# Fitting a minibinder to a charged acetyltransferase surface

A surface that mixes charges with greasy side chains poses a double problem: a binder must cover the nonpolar patches without stranding the polar groups beside them. The target here, a GCN5 family acetyltransferase from Williamsia, offered such a surface to a 63-residue minibinder.

Target sequence: MTWETHPVTPDRFEDFADVINPNRRATHCWCLSHRIRLREIEELGEGSREQAMRRLTEREHPPGVVAYRDGVPVGWCNIGPRSEITRLVNSKLIRPVDDVAVWSIVCVVVRGGHRKQGVAGQVIDGAVEYARRAGAPAVEAYPVDPPGRMDTTMAFVGTRRMFAASGFEVIGETDAVASKMPRLVMRRDLT

Starting binder: SLLVLRRRKDGEEVVARVTYNEKVGIYVVYTSYRTKDGSTQSFWDEFDDEDEAIAYARFVVNQ

The predicted pose of the binder on its target:
Amino acid sequence: MTWETHPVTPDRFEDFADVINPNRRATHCWCLSHRIRLREIEELGEGSREQAMRRLTEREHPPGVVAYRDGVPVGWCNIGPRSEITRLVNSKLIRPVDDVAVWSIVCVVVRGGHRKQGVAGQVIDGAVEYARRAGAPAVEAYPVDPPGRMDTTMAFVGTRRMFAASGFEVIGETDAVASKMPRLVMRRDLT
Amino acid sequence: SLLVLRRRKDGEEVVARVTYNEKVGIYVVYTSYRTKDGSTQSFWDEFDDEDEAIAYARFVVNQ
């Protein structure tokens, strides 16, 4: 069993699409809502969302990583410099904790049919390594902390336990909520 | 939630929940997107105005 994780460069767009939009629905959001202002998304036609996401893959910091198991794309993690994640820059709910120029994880997706096989941990670890190679001083995530069993509808934001397993530590709370639970600030220092 | 909208099509489901965060004083639309395989994507969007939040919730579930 071989795990690989790679930034979503243009040549990997179809692998990314296999993870998040395997049925290739034209109305799919393509994970754009973190990176493009809401009004801009509302103005895009159905075909234009895919093209907008493809353009993001051409940037110096592609907007995330794809995890592969034995050459099969199985996971997606939306990560990049916090300053490039429009949703976070403009948020009144998830504010910077300090002035460290962190990279932020805003979404973790495990491909249908591949759950409970360690994909989440592998894609998070791969996202951290991507950030490290790019010179990031730290990575942040904003998960929830369920008191018991995890919700089977798995929030894209992840759980405290998932990120703790990848070496993240709780450093605060946001004013954001998911599944009626406060979202935390968790950070992994890379320096 | 002030409003919950749901659309099911082709074995997939989109839910948009319009909420008001009293502590911060803004409206938040929580969108969840569930595939046939049970994978879920969730987003949040912040609005100062309730009518904008509701209009967005309707837009997103009808896409």

All structures and binding changes were computed from predicted interfaces, not measured. Each trial was compared with the working design, the best binder up to that point.

## Glycine 38 to isoleucine, glutamine 41 to asparagine, phenylalanine 59 to leucine

On the binder's fourth strand, Gly38 grazed target Arg115 and Gln41 lay against target Phe156. Its helical Phe59 touched target Glu42.

These replacements had a neutral predicted influence on binding and were not kept. The pose shifted and Asn41 merely brushed target Ser179, while Ile38 and Leu59 retained their predecessors' partners, perhaps limiting the effect.

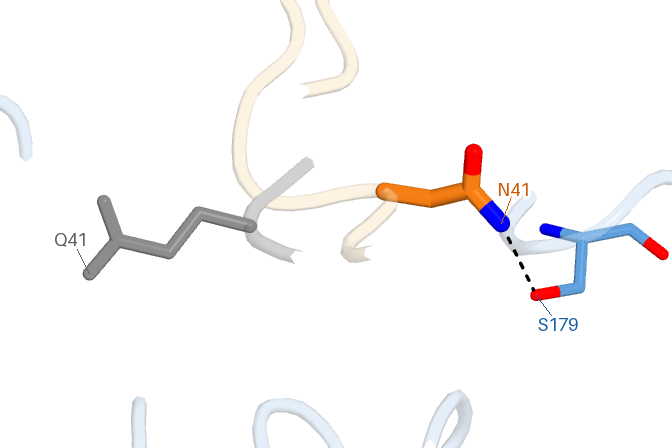
Glutamine 41 to asparagine near target Ser179, with the old binder laid onto the new pose (old side chain gray, new orange, target residues blue). Throughout, dashed lines are the polar contacts of just the one model drawn; some don't hold up in repeat predictions, and the text doesn't count them.

## Asparagine 21 to valine, tyrosine 33 to leucine

Binder Asn21, on the second strand, hydrogen-bonded to the backbone of target Asp175. Tyr33, on the third, skimmed target Arg25.

Carrying both, the binder was predicted to bind about as well, and the working design stood. Val21 only grazed target Leu93 and Leu33 found no steady partner, suggesting that neither original contact was essential.

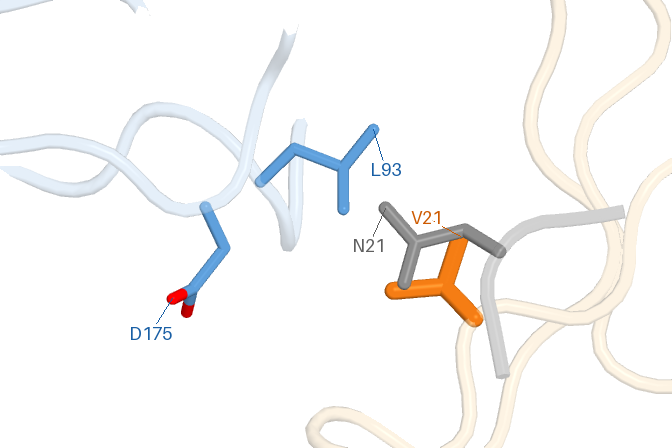
Asparagine 21 to valine, with target Leu93 and Asp175.

## Glutamate 12 to aspartate, alanine 55 to aspartate

The binder's second-strand Glu12 packed against target Arg25 and formed a salt bridge with it. Its helical Ala55 had no steady contact.

The pair was a predicted improvement and entered the working design. Asp12 kept the bridge, Asp55 came just within reach of target Arg39, and binder Asp37 gained a hydrogen bond to target Asn23. Extra negative charge near an arginine may have helped, though neither replacement was tested alone.

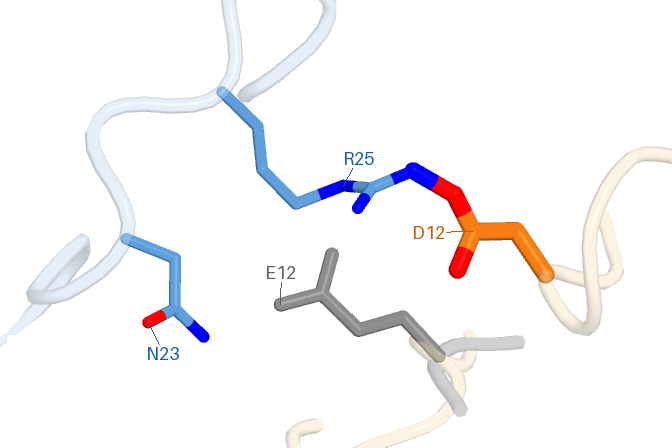
Glutamate 12 to aspartate, with target Asn23 and Arg25.

## Glutamate 46 to arginine, phenylalanine 59 to aspartate

Binder Glu46, on the fourth strand, hydrogen-bonded to target Ser91 and the Lys92 backbone, and rested against Leu93. The binder's helical Phe59 now touched target Leu38.

The computed call was a large loss, and both were discarded. No reliable pose emerged. Arginine cannot accept hydrogen bonds as glutamate does, and aspartate is a poor partner for leucine, so either could have been responsible.

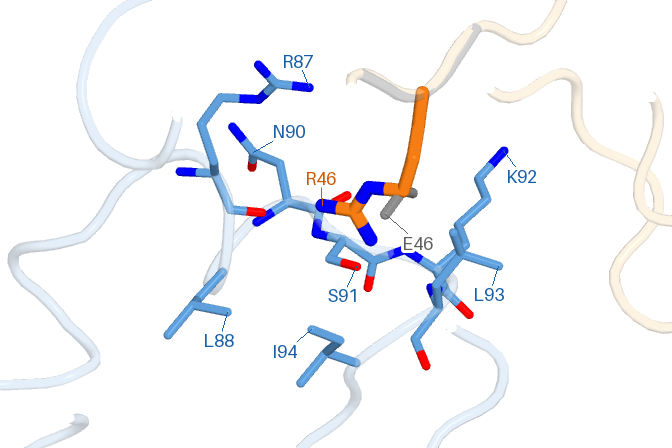
Glutamate 46 to arginine, laid onto the earlier pose beside target Arg87 and Ser91 to Ile94.

## Lysine 23 to tyrosine, aspartate 37 to histidine, glutamine 41 to serine

In the binder's loops, Lys23 paired with target Asp175 and Asp37 hydrogen-bonded to target Asn23. Strand residue Gln41 hydrogen-bonded to target His28 and touched Cys29 and Phe156.

The set disfavored binding in the model and was dropped. The binder could not be placed with confidence, possibly because several polar contacts were disturbed at once.

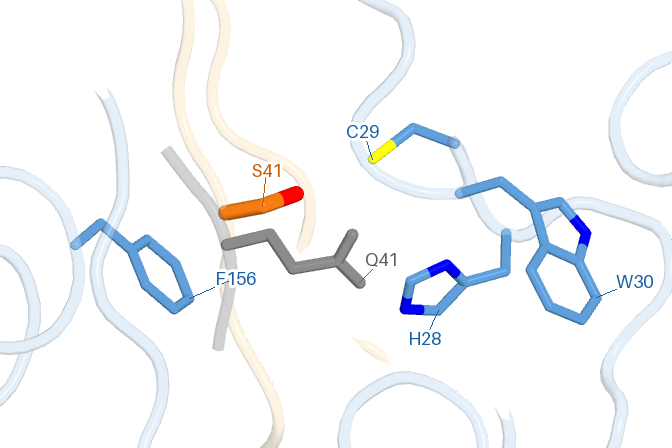
Glutamine 41 to serine, with target His28, Cys29, Trp30 and Phe156.

## Glutamate 52 to arginine, glutamine 63 to glutamate

The binder's helical Glu52 formed a salt bridge with target Arg37, and its terminal Gln63 hydrogen-bonded to target Arg49.

This variant was predicted to be a weaker binder and was set aside. Glu63 bridged to target Arg49, but Arg52 had no steady partner. Reversing a charge near target Arg37 may have cost more than the new bridge returned.

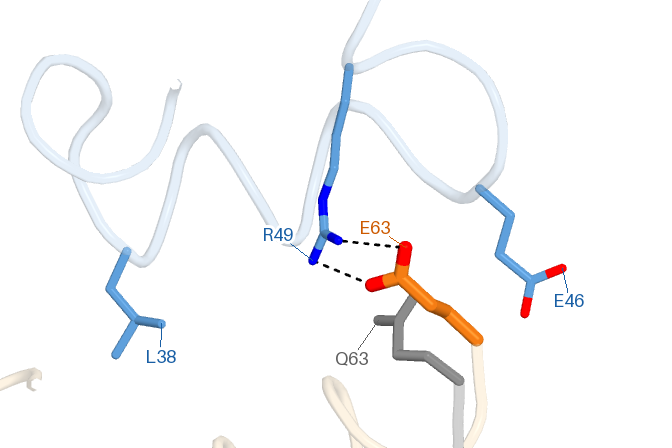
Glutamine 63 to glutamate, with target Leu38, Glu46 and Arg49.

## Glutamine 41 to serine, phenylalanine 43 to arginine, tyrosine 56 to lysine

On the binder's fourth strand, Gln41 met target His28, Cys29 and Phe156, while Phe43 covered target Cys29 and Ser33. Its helical Tyr56 grazed target Leu38 and Arg39.

The trio was a predicted setback and went no further. In a shifted pose, Ser41 made only faint contacts, Arg43 retained target Ser33, and Lys56 lay against target Leu38. Thinner packing and added positive charge on an arginine-rich surface were plausible causes.

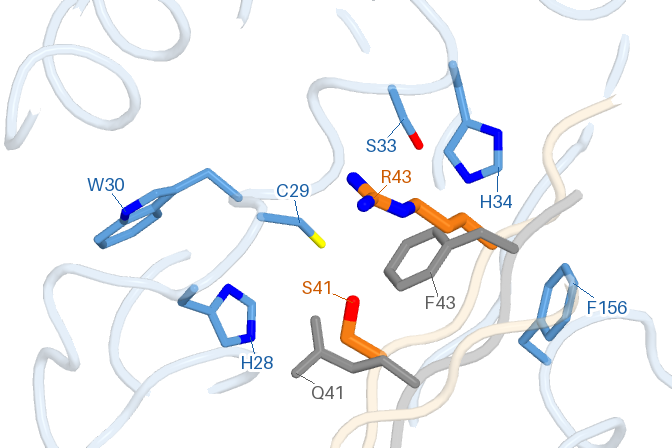
Phenylalanine 43 to arginine and glutamine 41 to serine, with target His28, Cys29, Ser33 and Phe156.

## Serine 42 to glutamate, tryptophan 44 to phenylalanine, tyrosine 56 to glutamate

On the binder's fourth strand, Ser42 hydrogen-bonded to the backbone of target Met154, and Trp44 touched target His34 and Ile94. Its helical Tyr56 lightly met target Leu38 and Arg39.

The computed call was a gain, and all three joined the working design. Glu42 lay against target Phe156 and hydrogen-bonded to the Ser179 backbone. Phe44 nestled among target Leu93, Ile94 and Ala176, with a backbone hydrogen bond to Arg87. Glu56 bridged to target Arg37 and Arg39. Better nonpolar fit and charge pairing may both have contributed.

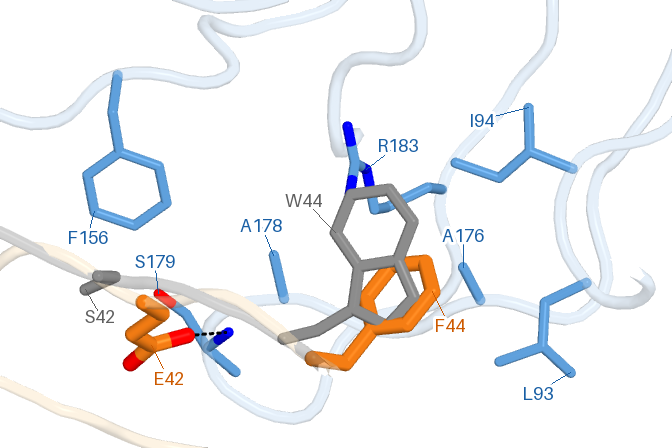
Tryptophan 44 to phenylalanine and serine 42 to glutamate, with target Leu93, Ile94, Phe156, Ala176 and Ser179.

## Serine 39 to aspartate, phenylalanine 47 to asparagine

On the binder's fourth strand, Ser39 skimmed target Thr153 and Phe47 lay against target Arg37.

The replacements were predicted to disfavor binding and were not adopted. Asp39 gained a salt bridge to target Arg115, but Asn47 hardly reached target Arg37, and the binder's helix lost contacts with target Leu38 and Arg39. The aromatic ring may have supported that whole patch.

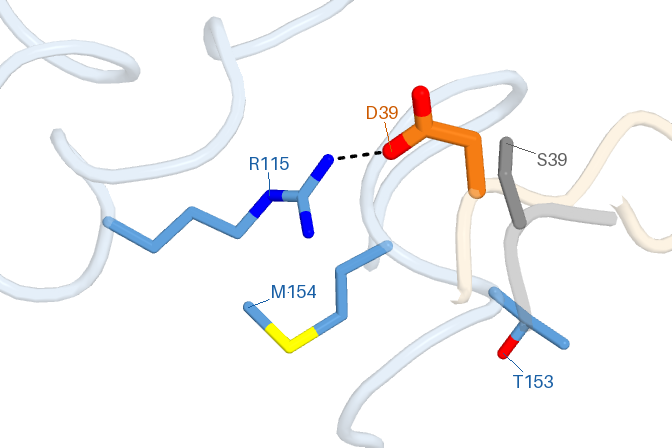
Serine 39 to aspartate, with target Arg115, Thr153 and Met154.

## Asparagine 21 to tryptophan, glutamine 41 to tyrosine, glutamate 46 to threonine

Among the binder's strand residues, Asn21 brushed target Leu93 and Asp175, Gln41 touched target Cys29 and Phe156, and Glu46 held target Ser91 to Leu93.

The expected result was a far weaker binder, so the working design stayed. Its placement was uncertain. The two large rings may have crowded the interface, and threonine probably lacked glutamate's reach.

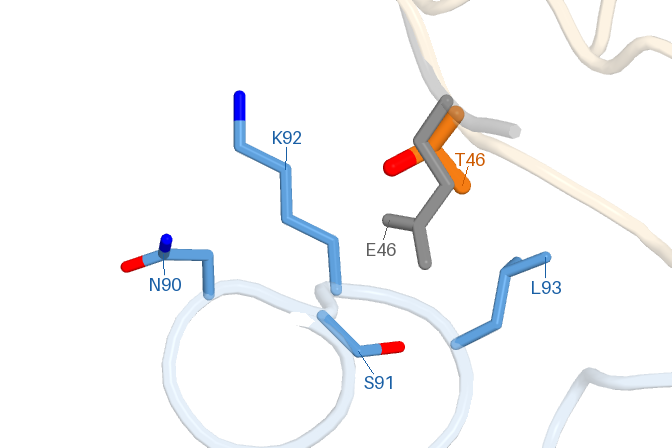
Glutamate 46 to threonine, laid onto the earlier pose beside target Asn90 to Leu93.

## Valine 28 to serine, phenylalanine 43 to leucine, valine 60 to isoleucine

The binder's third-strand Val28 touched target Leu93, its fourth-strand Phe43 covered target Ser33 and Leu38, and its helical Val60 grazed target Leu38.

The combination was a large predicted setback and was abandoned. The binder docked differently, with Ser28 unpartnered, Leu43 at target Leu93 and Val177, and Ile60 near target Thr153 and Met154. Reduced nonpolar packing may have loosened the original arrangement.

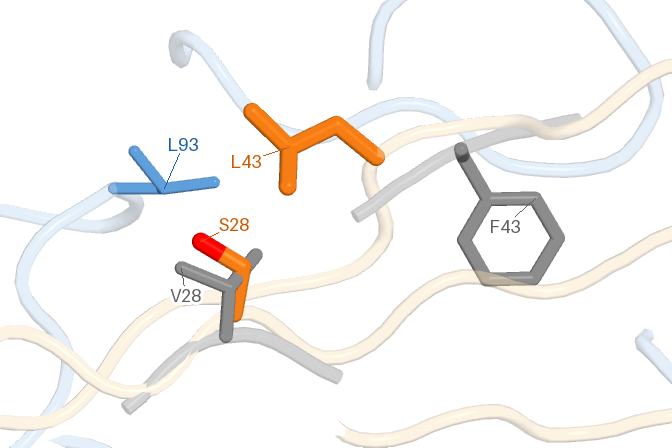
Phenylalanine 43 to leucine and valine 28 to serine near target Leu93, with the old binder laid onto the new pose.

## Lysine 23 to arginine, valine 60 to leucine

The binder's loop residue Lys23 formed a salt bridge with target Asp175, and its helical Val60 just reached target Leu38.

The model called this a gain, and both were carried forward. Arg23 kept the bridge and Leu60 still only grazed its partner, so the contacts did not explain the result. Arginine's two-pronged grip on carboxylates and leucine's preference for helices were possible contributors.

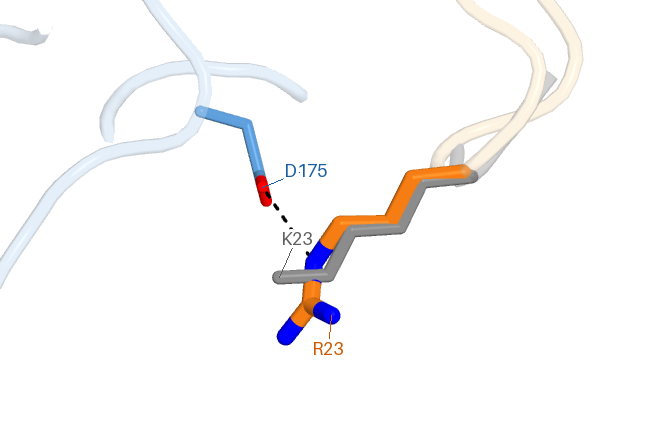
Lysine 23 to arginine, with target Asp175.

## Isoleucine 26 to glutamine, glutamate 46 to leucine, aspartate 48 to glutamine

All three binder residues met one target loop. Third-strand Ile26 covered target Lys92 and Leu93, Glu46 hydrogen-bonded to Ser91 and Lys92, and loop residue Asp48 paired with Lys92.

The set strongly disfavored predicted binding and was rejected. No trustworthy pose was found, probably because the loop lost nonpolar cover, hydrogen bonds and a countercharge together.

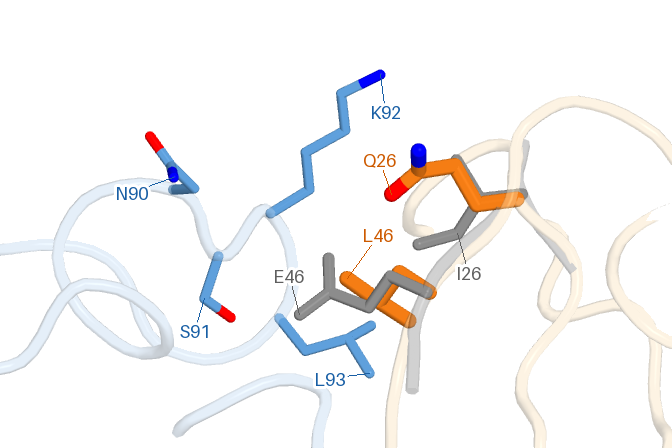
Glutamate 46 to leucine and isoleucine 26 to glutamine, laid onto the earlier pose beside target Asn90 to Leu93.

## Threonine 40 to valine, aspartate 45 to glutamate

On the binder's fourth strand, Thr40 touched target Met154 and Asp45 bridged to target Arg87.

Predicted binding was essentially unchanged, and neither was kept. Val40 lay against target Phe156, while Glu45 only brushed target Arg37 and Arg87. Gains and losses here and nearby may have canceled.

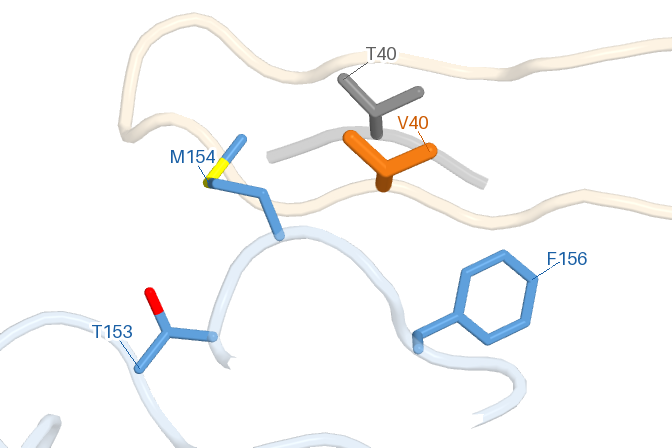
Threonine 40 to valine, with target Thr153, Met154 and Phe156.

## Arginine 23 to glutamate, tyrosine 33 to leucine

The binder's loop residue Arg23 paired with target Asp175, and its third-strand Tyr33 skimmed target Thr27.

The pair was a large predicted setback and was discarded. Glu23 put negative charge beside target Asp175, binder Asn21 lost its hydrogen bond there, and Leu33 had no steady contact. Because Leu33 had been tolerated earlier, repulsion was the likelier cause.

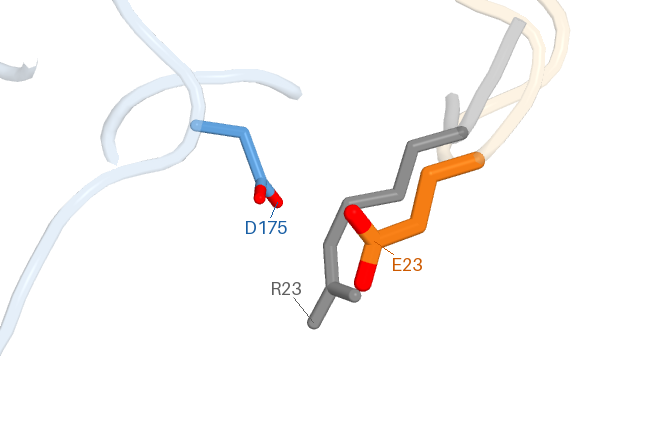
Arginine 23 to glutamate, with target Asp175.

## What this target wants from a binder

The best design carried Asp12, Arg23, Glu42, Phe44, Asp55, Glu56 and Leu60. It was predicted to bind far better than the starting binder, with a confidently modelled interface.

Final binder: SLLVLRRRKDGDEVVARVTYNERVGIYVVYTSYRTKDGSTQEFFDEFDDEDEAIDEARFLVNQ

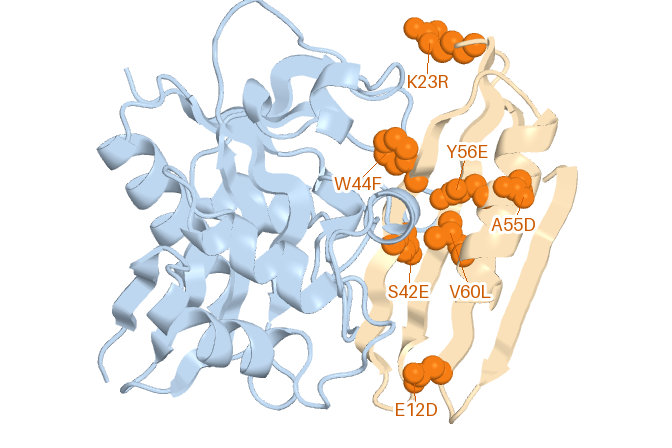
The final complex, with the target pale blue, the binder pale orange and side chains that differ from the start as orange spheres.

The predictions favored a firm hold on the target's Ser91 to Ile94 loop: nonpolar binder residues at 24, 26, 28 and 44, glutamate at 46 and aspartate at 48. Every variant replacing Glu46 fared far worse, although each carried other replacements. Aromatic binder residues at 43 and 47 appeared to suit target Leu38 and Arg37, and Glu42 supplied hydrogen bonds to target Ser179.

They also favored matched charges, with acids at binder positions 12, 55 and 56 facing target Arg25 and Arg39, and a base at 23 facing target Asp175. They argued against an acid at 23, bases at 52 or 56, and trading established packing for a new salt bridge.